Q: The target is ubiquinone biosynthesis protein from Pelagomonadales, possibly one domain of it, and the binder is a nanobody. Each chain is numbered sequentially from its first residue.
Target sequence: MRTTLCAAFASIAAALRTTHRRALLLSPASLYPLAVRAEPLPSGRKELYALVADARRQLDPVPGLLEARKWDSVRAILITPPLSDCWGKNARPLLRDFAAALGDSGGDELAALEAREDAMSHLRYLDMAVYNNVFSPAGGDAAVSASKDLVRQYVELPAQELAASTKALDILVDLGKVK
Starting nanobody: EVQLVESGGGLVQPGGSLRLSCAASGRTDFIYITAWFRQAPGQEREFVAGINWMGINTLYADSVRGRFTNSRDNSKNTLYLQMNSLRAEDTAVYYCAAIDWPRGLPHLSEEDVDYWGQGTLVTVSS

The predicted pose of the binder on its target:
């Protein structure tokens, strides 16, 4: 339950001063490892489960970062594998492969595929919500006229998507603990 | 794949108004930002206005702030640019743009754009 708006101006102002051509030369594909190339996924259930568990743990700092309005830090987490493999554009099929490995070993593949759909959807909308907060500063064109919209935008929407994302990944982790 | 089709360009007198439209089709469910860019003769393409996926947050180039309004029609998957108080220096080809995987910076440059429209010409002349 947070309604503070103070960090958004600082984030956008810093980004607006950076030219994209120079930023690309100074911080290239290392900011987006997936843009360079991705390692193949392992094929075994145990190794796939470890990646799913790692993805879930990547969310552990996110509640505090959202409260602190560290939008760029949250986005950096969301686009880093293995978490980004759960939802991202051109992502490795981590959750699909994990669900198949569960089914091959007697686990509940159908429940895993359902949780996969939930994880993909809510992680994507979490990233979009967080990116929108970085893109458009609270004190920009929208901030003065939309205090109710700002509370929804900065507090409620990201928190709701994080909770749903966390729930979906918790289900996947729990399904993988069996056996 | 996303297709963007601009319309609404034309000849208008200084001080006049014009409304540009950009109809988006294809796989638009992954679009984070839609935007307008423009290119005047002999110049590089420059950012004009952007609007986020939610249709709430907008960003404007300083040269158009207060004169141009970016908006989105949720039901038609269409981006609009209302251009008021037009000046001769606003003469350019206007391009609709979409970004479906941003590189983490809110300042938009043509290097961030994933899809371009073909452009629509706006001429501001007496």
């Amino acid at each position: 339950m947070r309604t503070t708006l103070c960090a958004a101006f600082a984030s956008i102002a810093a980004a607006l001063r950076t030219t994209h051509r120079r930023a690309l030369l100074l911080s290239p594909a290392s900011l987006y490892p997936l843009a360079v190339r991705a390692e193949p996924l392992p094929s075994g259930r145990k190794e796939l489960y470890a990646l799913v568990a790692d993805a879930r743990r990547q969310l552990d700092p996110v509640p505090g970062l959202l409260e602190a309005r560290k939008w760029d830090s949250v986005r950096a987490i969301l686009i880093t594998p293995p978490l980004s493999d759960c939802w991202g554009k051109n992502a490795r099929p981590l959750l699909r492969d994990f669900a198949a490995a569960l089914g091959d070993s007697g686990g509940d593949e159908l429940a895993a595929l359902e949780a996969r759909e939930d994880a993909m959807s809510h992680l994507r909308y979490l990233d979009m919500a967080v990116y929108n907060n970085v893109f458009s500063p609270a004190g920009g064109d929208a901030a003065v006229s939309a205090s109710k919209d700002l509370v929804r935008q900065y507090v409620e929407l990201p928190a709701q998507e994080l909770a749903a994302s966390t729930k979906a990944l918790d289900i996947l982790v729990d399904l993988g603990k069996v056996k | 794949e996303v297709q963007l089709v601009e319309s609404g360009g034309g000849l208008v007198q200084p001080g006049g108004s014009l409304r540009l439209s950009c109809a988006a089709s294809g796989r638009t469910d992954f679009i984070y930002i839609t935007a307008w860019f423009r290119q005047a003769p002999g110049q590089e393409r420059e950012f004009v206005a952007g609007i986020n996926w939610m249709g709430i947050n907008t960003l404007y180039a300083d040269s158009v702030r207060g004169r141009f309004t970016n908006s989105r029609d949720n039901s038609k998957n269409t981006l609009y640019l209302q251009m008021n108080s037009l000046r001769a220096e606003d003469t350019a080809v206007y391009y609709c743009a979409a970004i479906d995987w941003p590189r983490g910076l809110p300042h938009l440059s043509e290097e961030d754009v994933d899809y371009w429209g073909q452009g629509t010409l706006v001429t501001v002349s007496s």
Every structure and every outcome here is a model's computed view of the interface, not a laboratory measurement. Take F30D first. F30 sits in CDR1 and lies against target R124. What does an acid do there?

A: The mutation is expected to reduce affinity, so the start remains the current lead. The model can't place the candidate reliably, which leaves no new contacts to read. Asp could in principle attract R124, but it gives up the large aromatic surface of Phe, and that loss probably matters more.

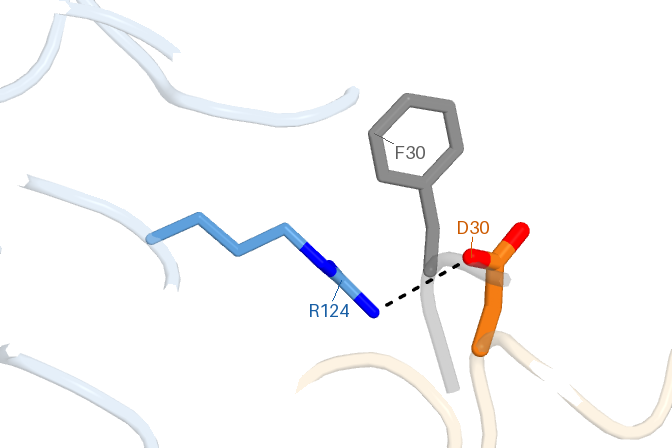
F30D in close-up, with the old side chain in gray, the new one in orange and target R124 in blue. Here and below, any dashes link polar atoms that lie close in one sampled model; the text follows the consensus of the predictions, so the two can differ.

Q: The next candidate pairs I33S with E111L. I33, in CDR1, rests on target Y131 and F135. E111, late in CDR3, only grazes target H20. How does the pair fare?

A: It is expected to reduce affinity, and the current lead stands. Again the binder has no dependable placement. Replacing Ile with small, polar Ser probably weakens the greasy contact with Y131 and F135, but the two mutations come together, so E111L may share the blame.

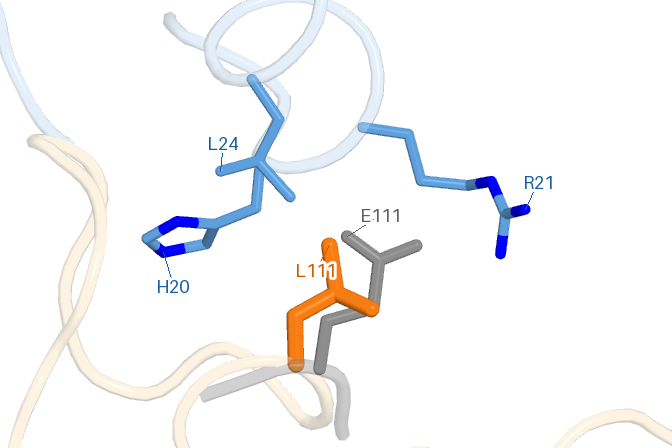
E111L laid onto the earlier design's pose, near target H20, R21 and L24.

Q: Now L105P alone. L105 is in CDR3 and makes only a light contact with target Y131.

A: This one is expected to enhance affinity, and P105 joins the current lead. The new residue lightly touches target D72, Y131 and V134. Elsewhere in CDR3, W101 reaches target I79, and the backbone of G104 hydrogen-bonds to target Y131. Proline is more rigid than leucine, so it may help hold the loop in a useful shape.

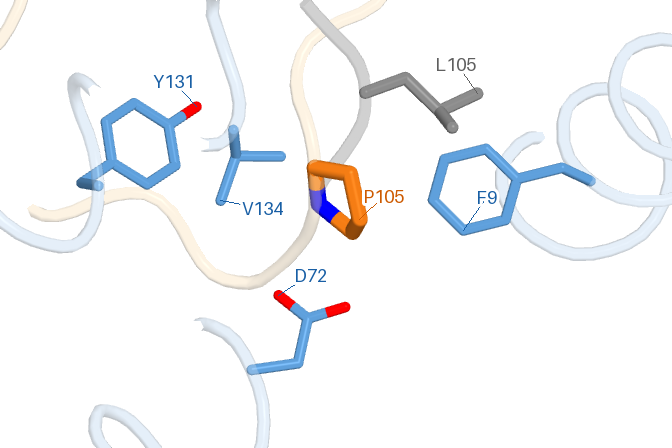
L105P, with the old binder laid onto the new pose, beside target F9, D72, Y131 and V134.

Q: Three mutations go onto that lead together: W53Y, R103Q and E111S. W53, in CDR2, packs against target M128. R103, in CDR3, brushes target R75, and E111 has no steady contact.

A: The trio is expected to enhance affinity, and all three are carried forward. Y53 now covers target Y125 as well as M128. Q103 lightly touches target Y32, A35, R75 and I79, while S111 still has no steady partner. The pose shifts: P106 gains target F135, N57 loses it, and the G104 backbone bond to Y131 goes. Removing R103's positive charge from beside positively charged R75 may help, but the trial can't divide the credit.

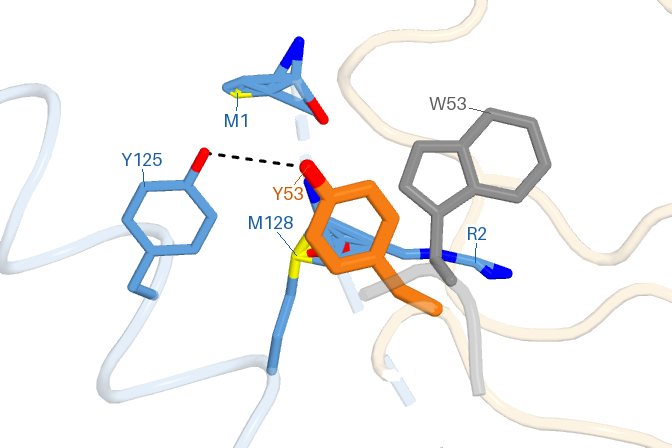
W53Y in close-up, with target M1, R2, Y125 and M128.

Q: What about G104A? G104 is in CDR3, in light contact with target Y32, R75 and Y131.

A: A single added methyl is expected to reduce affinity sharply, so G104 stays. A104 still grazes R75 and Y131 but loses target Y32, and the pose shifts. The listed contacts hardly account for so large a drop. Glycine's unusual backbone freedom, or a lack of room for a side chain, is a possible reason.

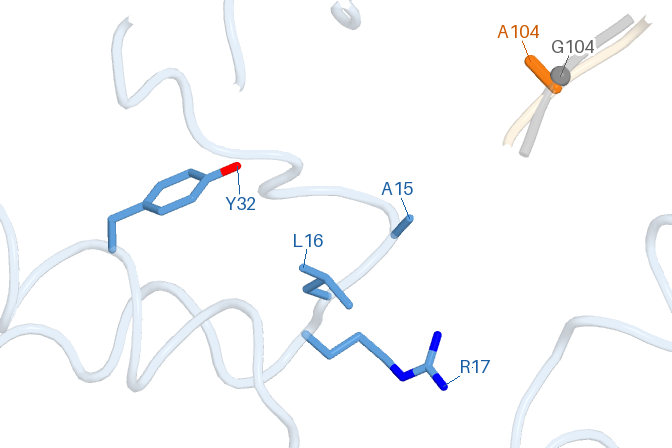
G104A in close-up, with target A15, L16, R17 and Y32.

Q: Next, Y53Q with Q103W. In the current lead, Y53 packs on target Y125 and M128, and Q103 makes light contacts with target Y32, A35, R75 and I79.

A: Together they are expected to reduce affinity by a large margin, and neither is kept. Q53 holds on to M128 but loses Y125, while W103 presses on target Y32 and P33 in a shifted pose. Loss of the aromatic ring at 53 may contribute, though the bulky Trp at 103 can't be cleared.

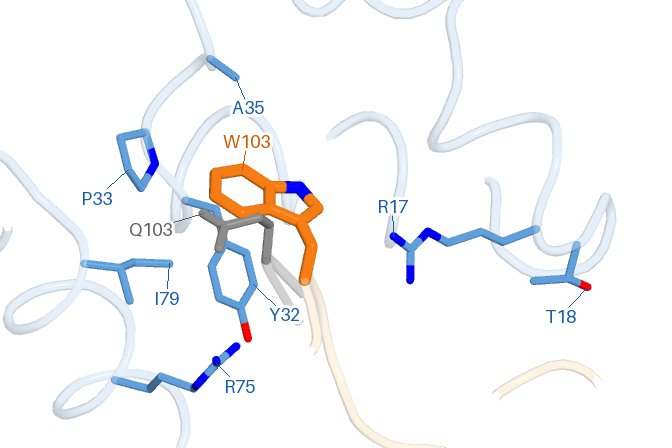
Q103W in close-up, with target R17, T18, Y32, P33, A35, R75 and I79.

Q: Then N52Q plus G104Y. N52, in CDR2, packs on target N132 and hydrogen-bonds to it. G104 has the light contacts already described.

A: Affinity is expected to fall steeply, so the current lead is unchanged. Contacts are not short: Q52 bonds to the backbone of N132 and also meets target F135, the backbone of Y104 bonds to target Y131, M54 reaches M128 and I56 reaches D149. Against that, N57 loses its hydrogen bond to N132 and W101 loses G88. The tally doesn't explain the result. Bulk at 104 is a suspect, since alanine alone does badly there, but N52Q is not ruled out.

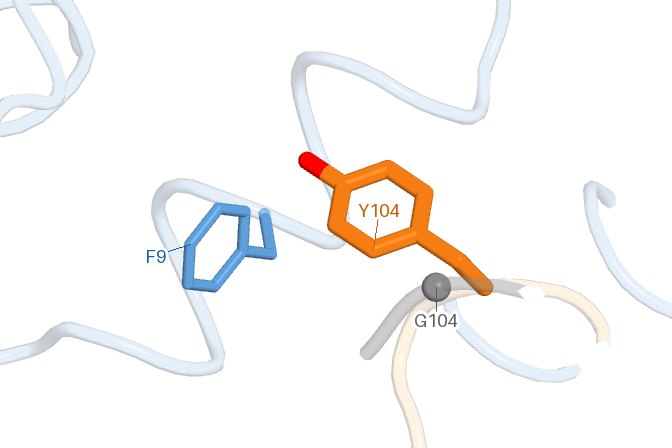
G104Y, with the old binder laid onto the new pose, near target F9.

Q: Consider Y53R with H107E. Y53 still packs on target Y125 and M128, and H107, in CDR3, just touches target R17.

A: This pair, too, is expected to reduce affinity greatly, and it is dropped. R53 keeps M128 but not Y125, and E107 makes only a slight contact with target R21. The pose moves, gaining a salt bridge from framework R65 to target D141 and losing the N57 bond to N132. Swapping an aromatic ring for a charged, flexible chain at 53 is a plausible cause, with H107E not separated out.

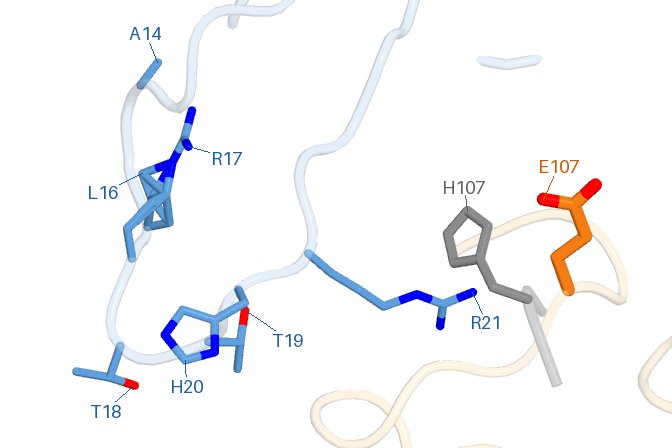
H107E in close-up, with target A14, L16, R17, T18, T19, H20 and R21.

Q: Back to CDR1, with Y32I. The binder's Y32 hydrogen-bonds to target D127 and packs on D127, M128 and Y131.

A: The change is expected to cut affinity heavily, and Y32 stays. The binder no longer has a trustworthy placement. Isoleucine is greasy but has neither the ring nor the hydroxyl, so it can't replace the bond to D127.

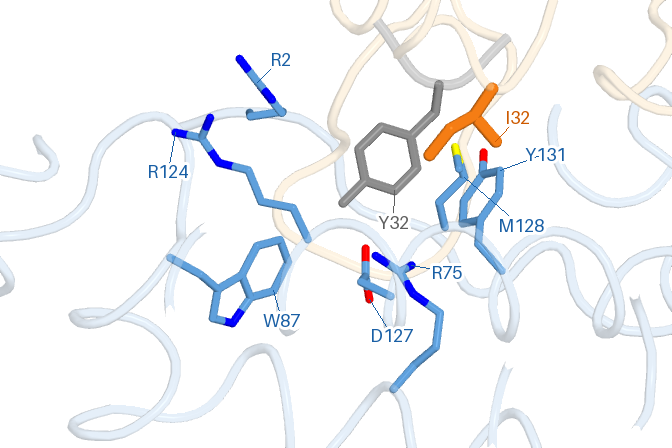
Y32I in close-up, with target R2, R75, W87, R124, D127, M128 and Y131.

Q: Y32F keeps the ring and removes only the hydroxyl. The starting contacts are the same: the bond to target D127 and packing on D127, M128 and Y131. Is the ring enough?

A: Apparently not: it is expected to reduce affinity just as severely in kind, again with no reliable placement. The current lead keeps Y32. Because Phe differs from Tyr only by the hydroxyl, the lost hydrogen bond to D127 is the likeliest reason.

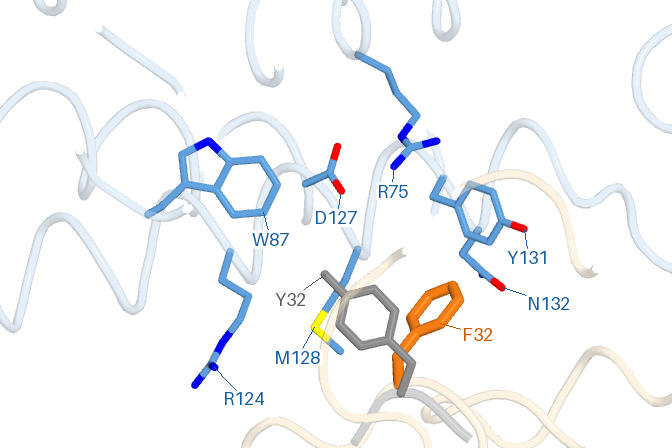
Y32F in close-up, with target R75, W87, R124, D127, M128, Y131 and N132.

Q: Now H107D by itself, where H107 only brushes target R17.

A: Affinity is expected to stay about the same, so the current lead is not replaced. D107 has no steady target contact, and the pose shifts somewhat. A residue that contributes so little contact probably has little to lose.

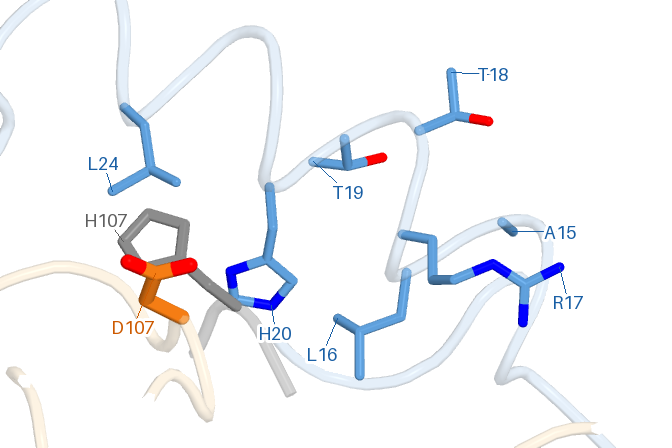
H107D in close-up, with target A15, L16, R17, T18, T19, H20 and L24.

Q: Three CDR2 mutations come together: G50T, I56G and N57D. G50 has no steady contact, I56 lightly meets target Q153, and N57 packs on target N132 and hydrogen-bonds to it.

A: The combination is expected to reduce affinity, and none of it is retained. D57 bonds to target Y154 instead of N132, G56 still only grazes Q153, and T50 touches nothing steadily. In the shifted pose the G104 backbone bonds to Y131, but W101 loses G88. Trading a neutral amide for a negative charge at 57 may hurt, though the trial doesn't isolate it.

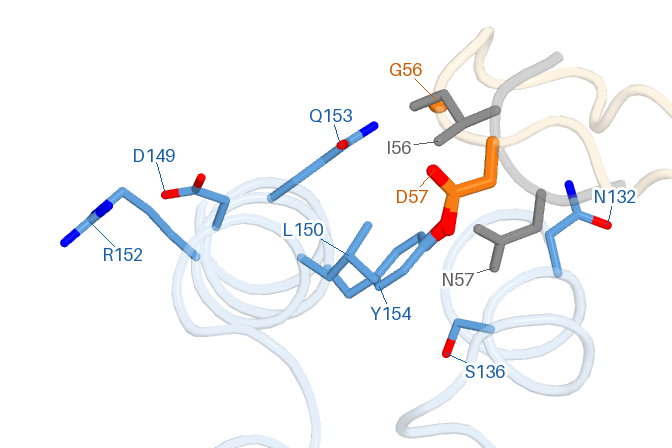
N57D and I56G in close-up, with target N132, S136, D149, L150, R152, Q153 and Y154.

Q: Another trio: M54Y in CDR2, with P102Y and H107K in CDR3. M54 packs on target L157. P102 packs on target Y131 and its backbone bonds to R75. H107 brushes R17.

A: A large loss of affinity is expected, and the current lead holds. Yet Y54 bonds to the backbone of target Y125 and packs on A129 and L157, Y102 keeps both of P102's contacts, and K107 lightly meets F135. W101 gains a bond to D127 but loses G88, and N57 now bonds to the backbone of N132. These contacts don't explain the drop, and no single mutation can be blamed.

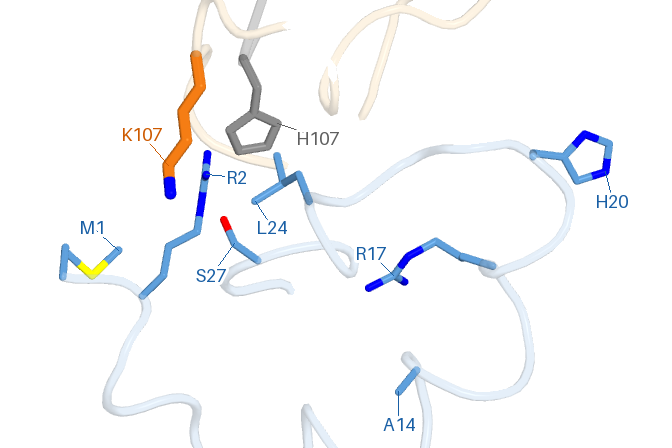
H107K in close-up, with target M1, R2, A14, R17, H20, L24 and S27.

Q: W101M is a single mutation in CDR3. W101 packs on target I79, W87, G88 and K89.

A: It is expected to reduce affinity, so W101 remains. M101 keeps W87, G88 and K89 but loses I79. The shifted pose gains a D100 salt bridge to target R124, N57 packing on S136 and a G104 backbone bond to R75. It loses the D29 backbone bond to R124 and F30's packing on W87 and G88. Methionine's smaller, non-aromatic side chain probably covers this patch less well.

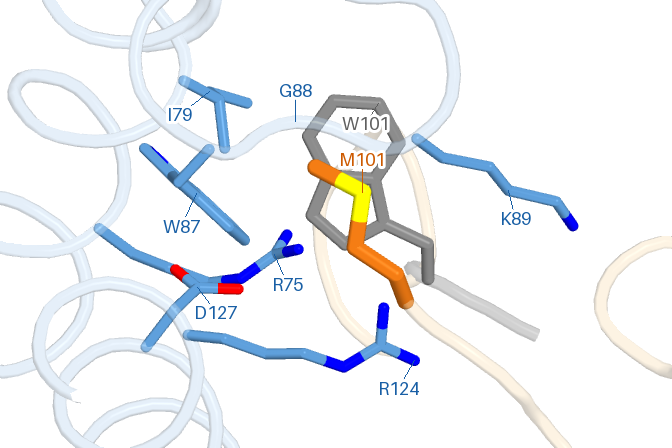
W101M in close-up, with target R75, I79, W87, G88, K89, R124 and D127.

Q: In CDR2, N52G is combined with M54L. N52 packs on and hydrogen-bonds to target N132, and M54 packs on target L157.

A: The pair is expected to enhance affinity, and both enter the current lead. G52 only skims N132 and F135, while L54 packs on Q153 and L157. F30 moves, trading W87 and G88 for Y125 and M128, and its backbone takes over the bond to R124 from D29. Leucine's compact greasy side chain may suit L157, but the two mutations can't be ranked.

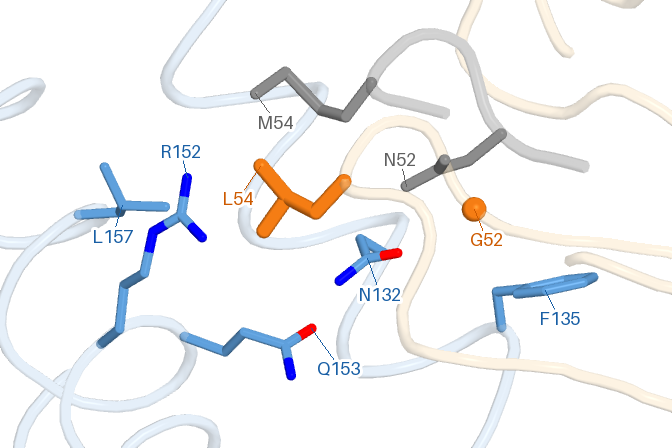
M54L and N52G in close-up, with target N132, F135, R152, Q153 and L157.

Q: G52D then probes position 52 alone, starting from G52's light contacts with target N132 and F135.

A: It is expected to reduce affinity, and G52 stays. D52 packs on N132, while F30 returns to W87 and G88 and the D29 backbone bond to R124 reappears, at the cost of F30's newer contacts. More contact at 52 doesn't help here; a negative charge beside greasy F135 is probably unwelcome.

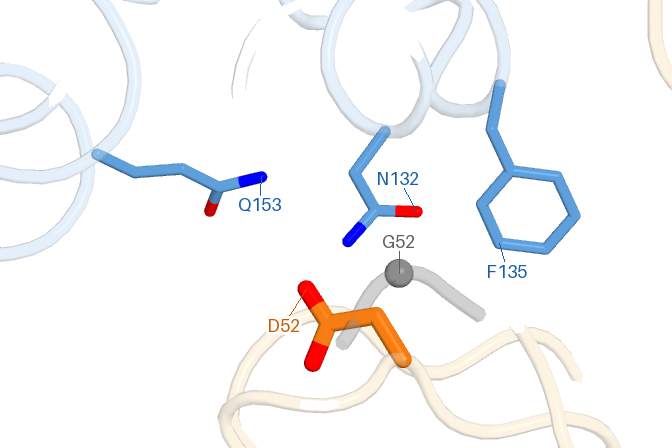
G52D in close-up, with target N132, F135 and Q153.

Q: N57Q lengthens a CDR2 side chain by one carbon. N57 packs on target S136, bonds to the backbones of N132 and S136, and also bonds to Q153.

A: This is expected to enhance affinity, and Q57 joins the current lead. It packs on N132, S136 and Q153 and bonds to N133 and Q153. The D29 backbone bond to R124 returns, while F30 gives up its backbone bond there and its contacts with Y125 and M128. R27 now lies against K89, an awkward meeting of like charges. The longer amide probably helps by reaching further while staying neutral and polar.

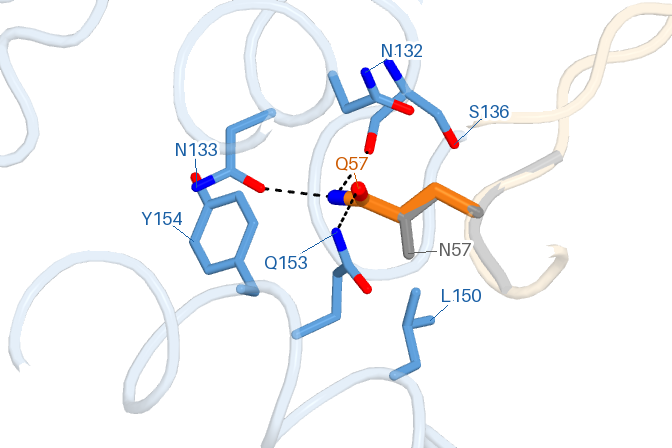
N57Q, with the old binder laid onto the new pose, near target N132, N133, S136, L150, Q153 and Y154.

Q: And Y32L? In the current lead, Y32 bonds to target D127, packs on D127, M128 and Y131, and has a backbone bond to N132.

A: Affinity is expected to fall drastically, and Y32 stays. The model finds no placement it can stand behind. Like isoleucine, leucine offers grease without the ring or the hydroxyl that meets D127.

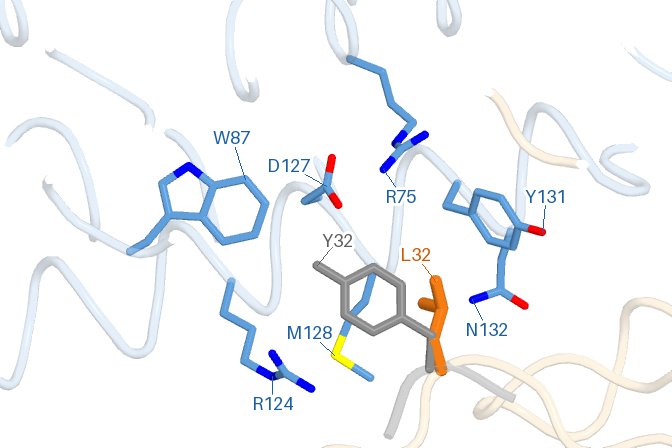
Y32L in close-up, with target R75, W87, R124, D127, M128, Y131 and N132.

Q: Which design comes out best overall, then?

A: The current lead after N57Q. It carries N52G, W53Y, M54L, N57Q, R103Q, L105P and E111S, and is expected to bind far more tightly than the start.
Final nanobody: EVQLVESGGGLVQPGGSLRLSCAASGRTDFIYITAWFRQAPGQEREFVAGIGYLGIQTLYADSVRGRFTNSRDNSKNTLYLQMNSLRAEDTAVYYCAAIDWPQGPPHLSESDVDYWGQGTLVTVSS

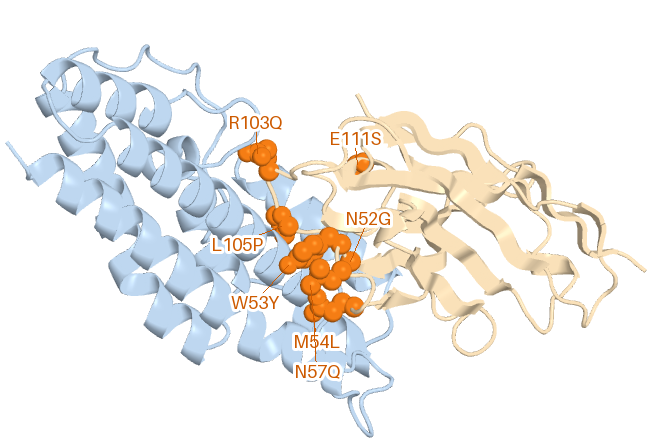
The whole final complex, with the target in pale blue, the binder in pale orange and the side chains that differ from the start as orange spheres.

Q: What does this target want from a binder?

A: The predictions favor tyrosine at 32 above all: Ile, Phe and Leu each fail there alone, so both ring and hydroxyl appear to be needed, facing D127, M128 and Y131. Around W87, G88, K89 and R124, they favor broad aromatic side chains, W101 and F30. Met at 101 and Asp at 30 are both expected to weaken binding.

In CDR2, position 57 favors a neutral amide long enough to reach N133 and Q153, so Gln over Asn, with Asp doubtful because it was tried only in a group. Position 52 favors glycine over Asp. Tyr at 53, facing Y125 and M128, and Leu at 54 look suitable, but both arrived with other mutations, as did the poorer Gln and Arg at 53.

In CDR3, the predictions favor leaving 104 as glycine, since even alanine is costly, and proline at 105. Position 107 tolerates Asp. Greasy I33, facing Y131 and F135, seems worth keeping, though Ser was tried there only alongside E111L. The salt bridges from D100 to K89 and R65 to D141 also look useful, but neither residue was varied.

What to avoid, then, is trimming the aromatic anchors, placing acids at 30 or 52, and adding any side chain at 104. Nor is a longer list of contacts a safe guide, since several candidates gain contacts and are still expected to bind less well.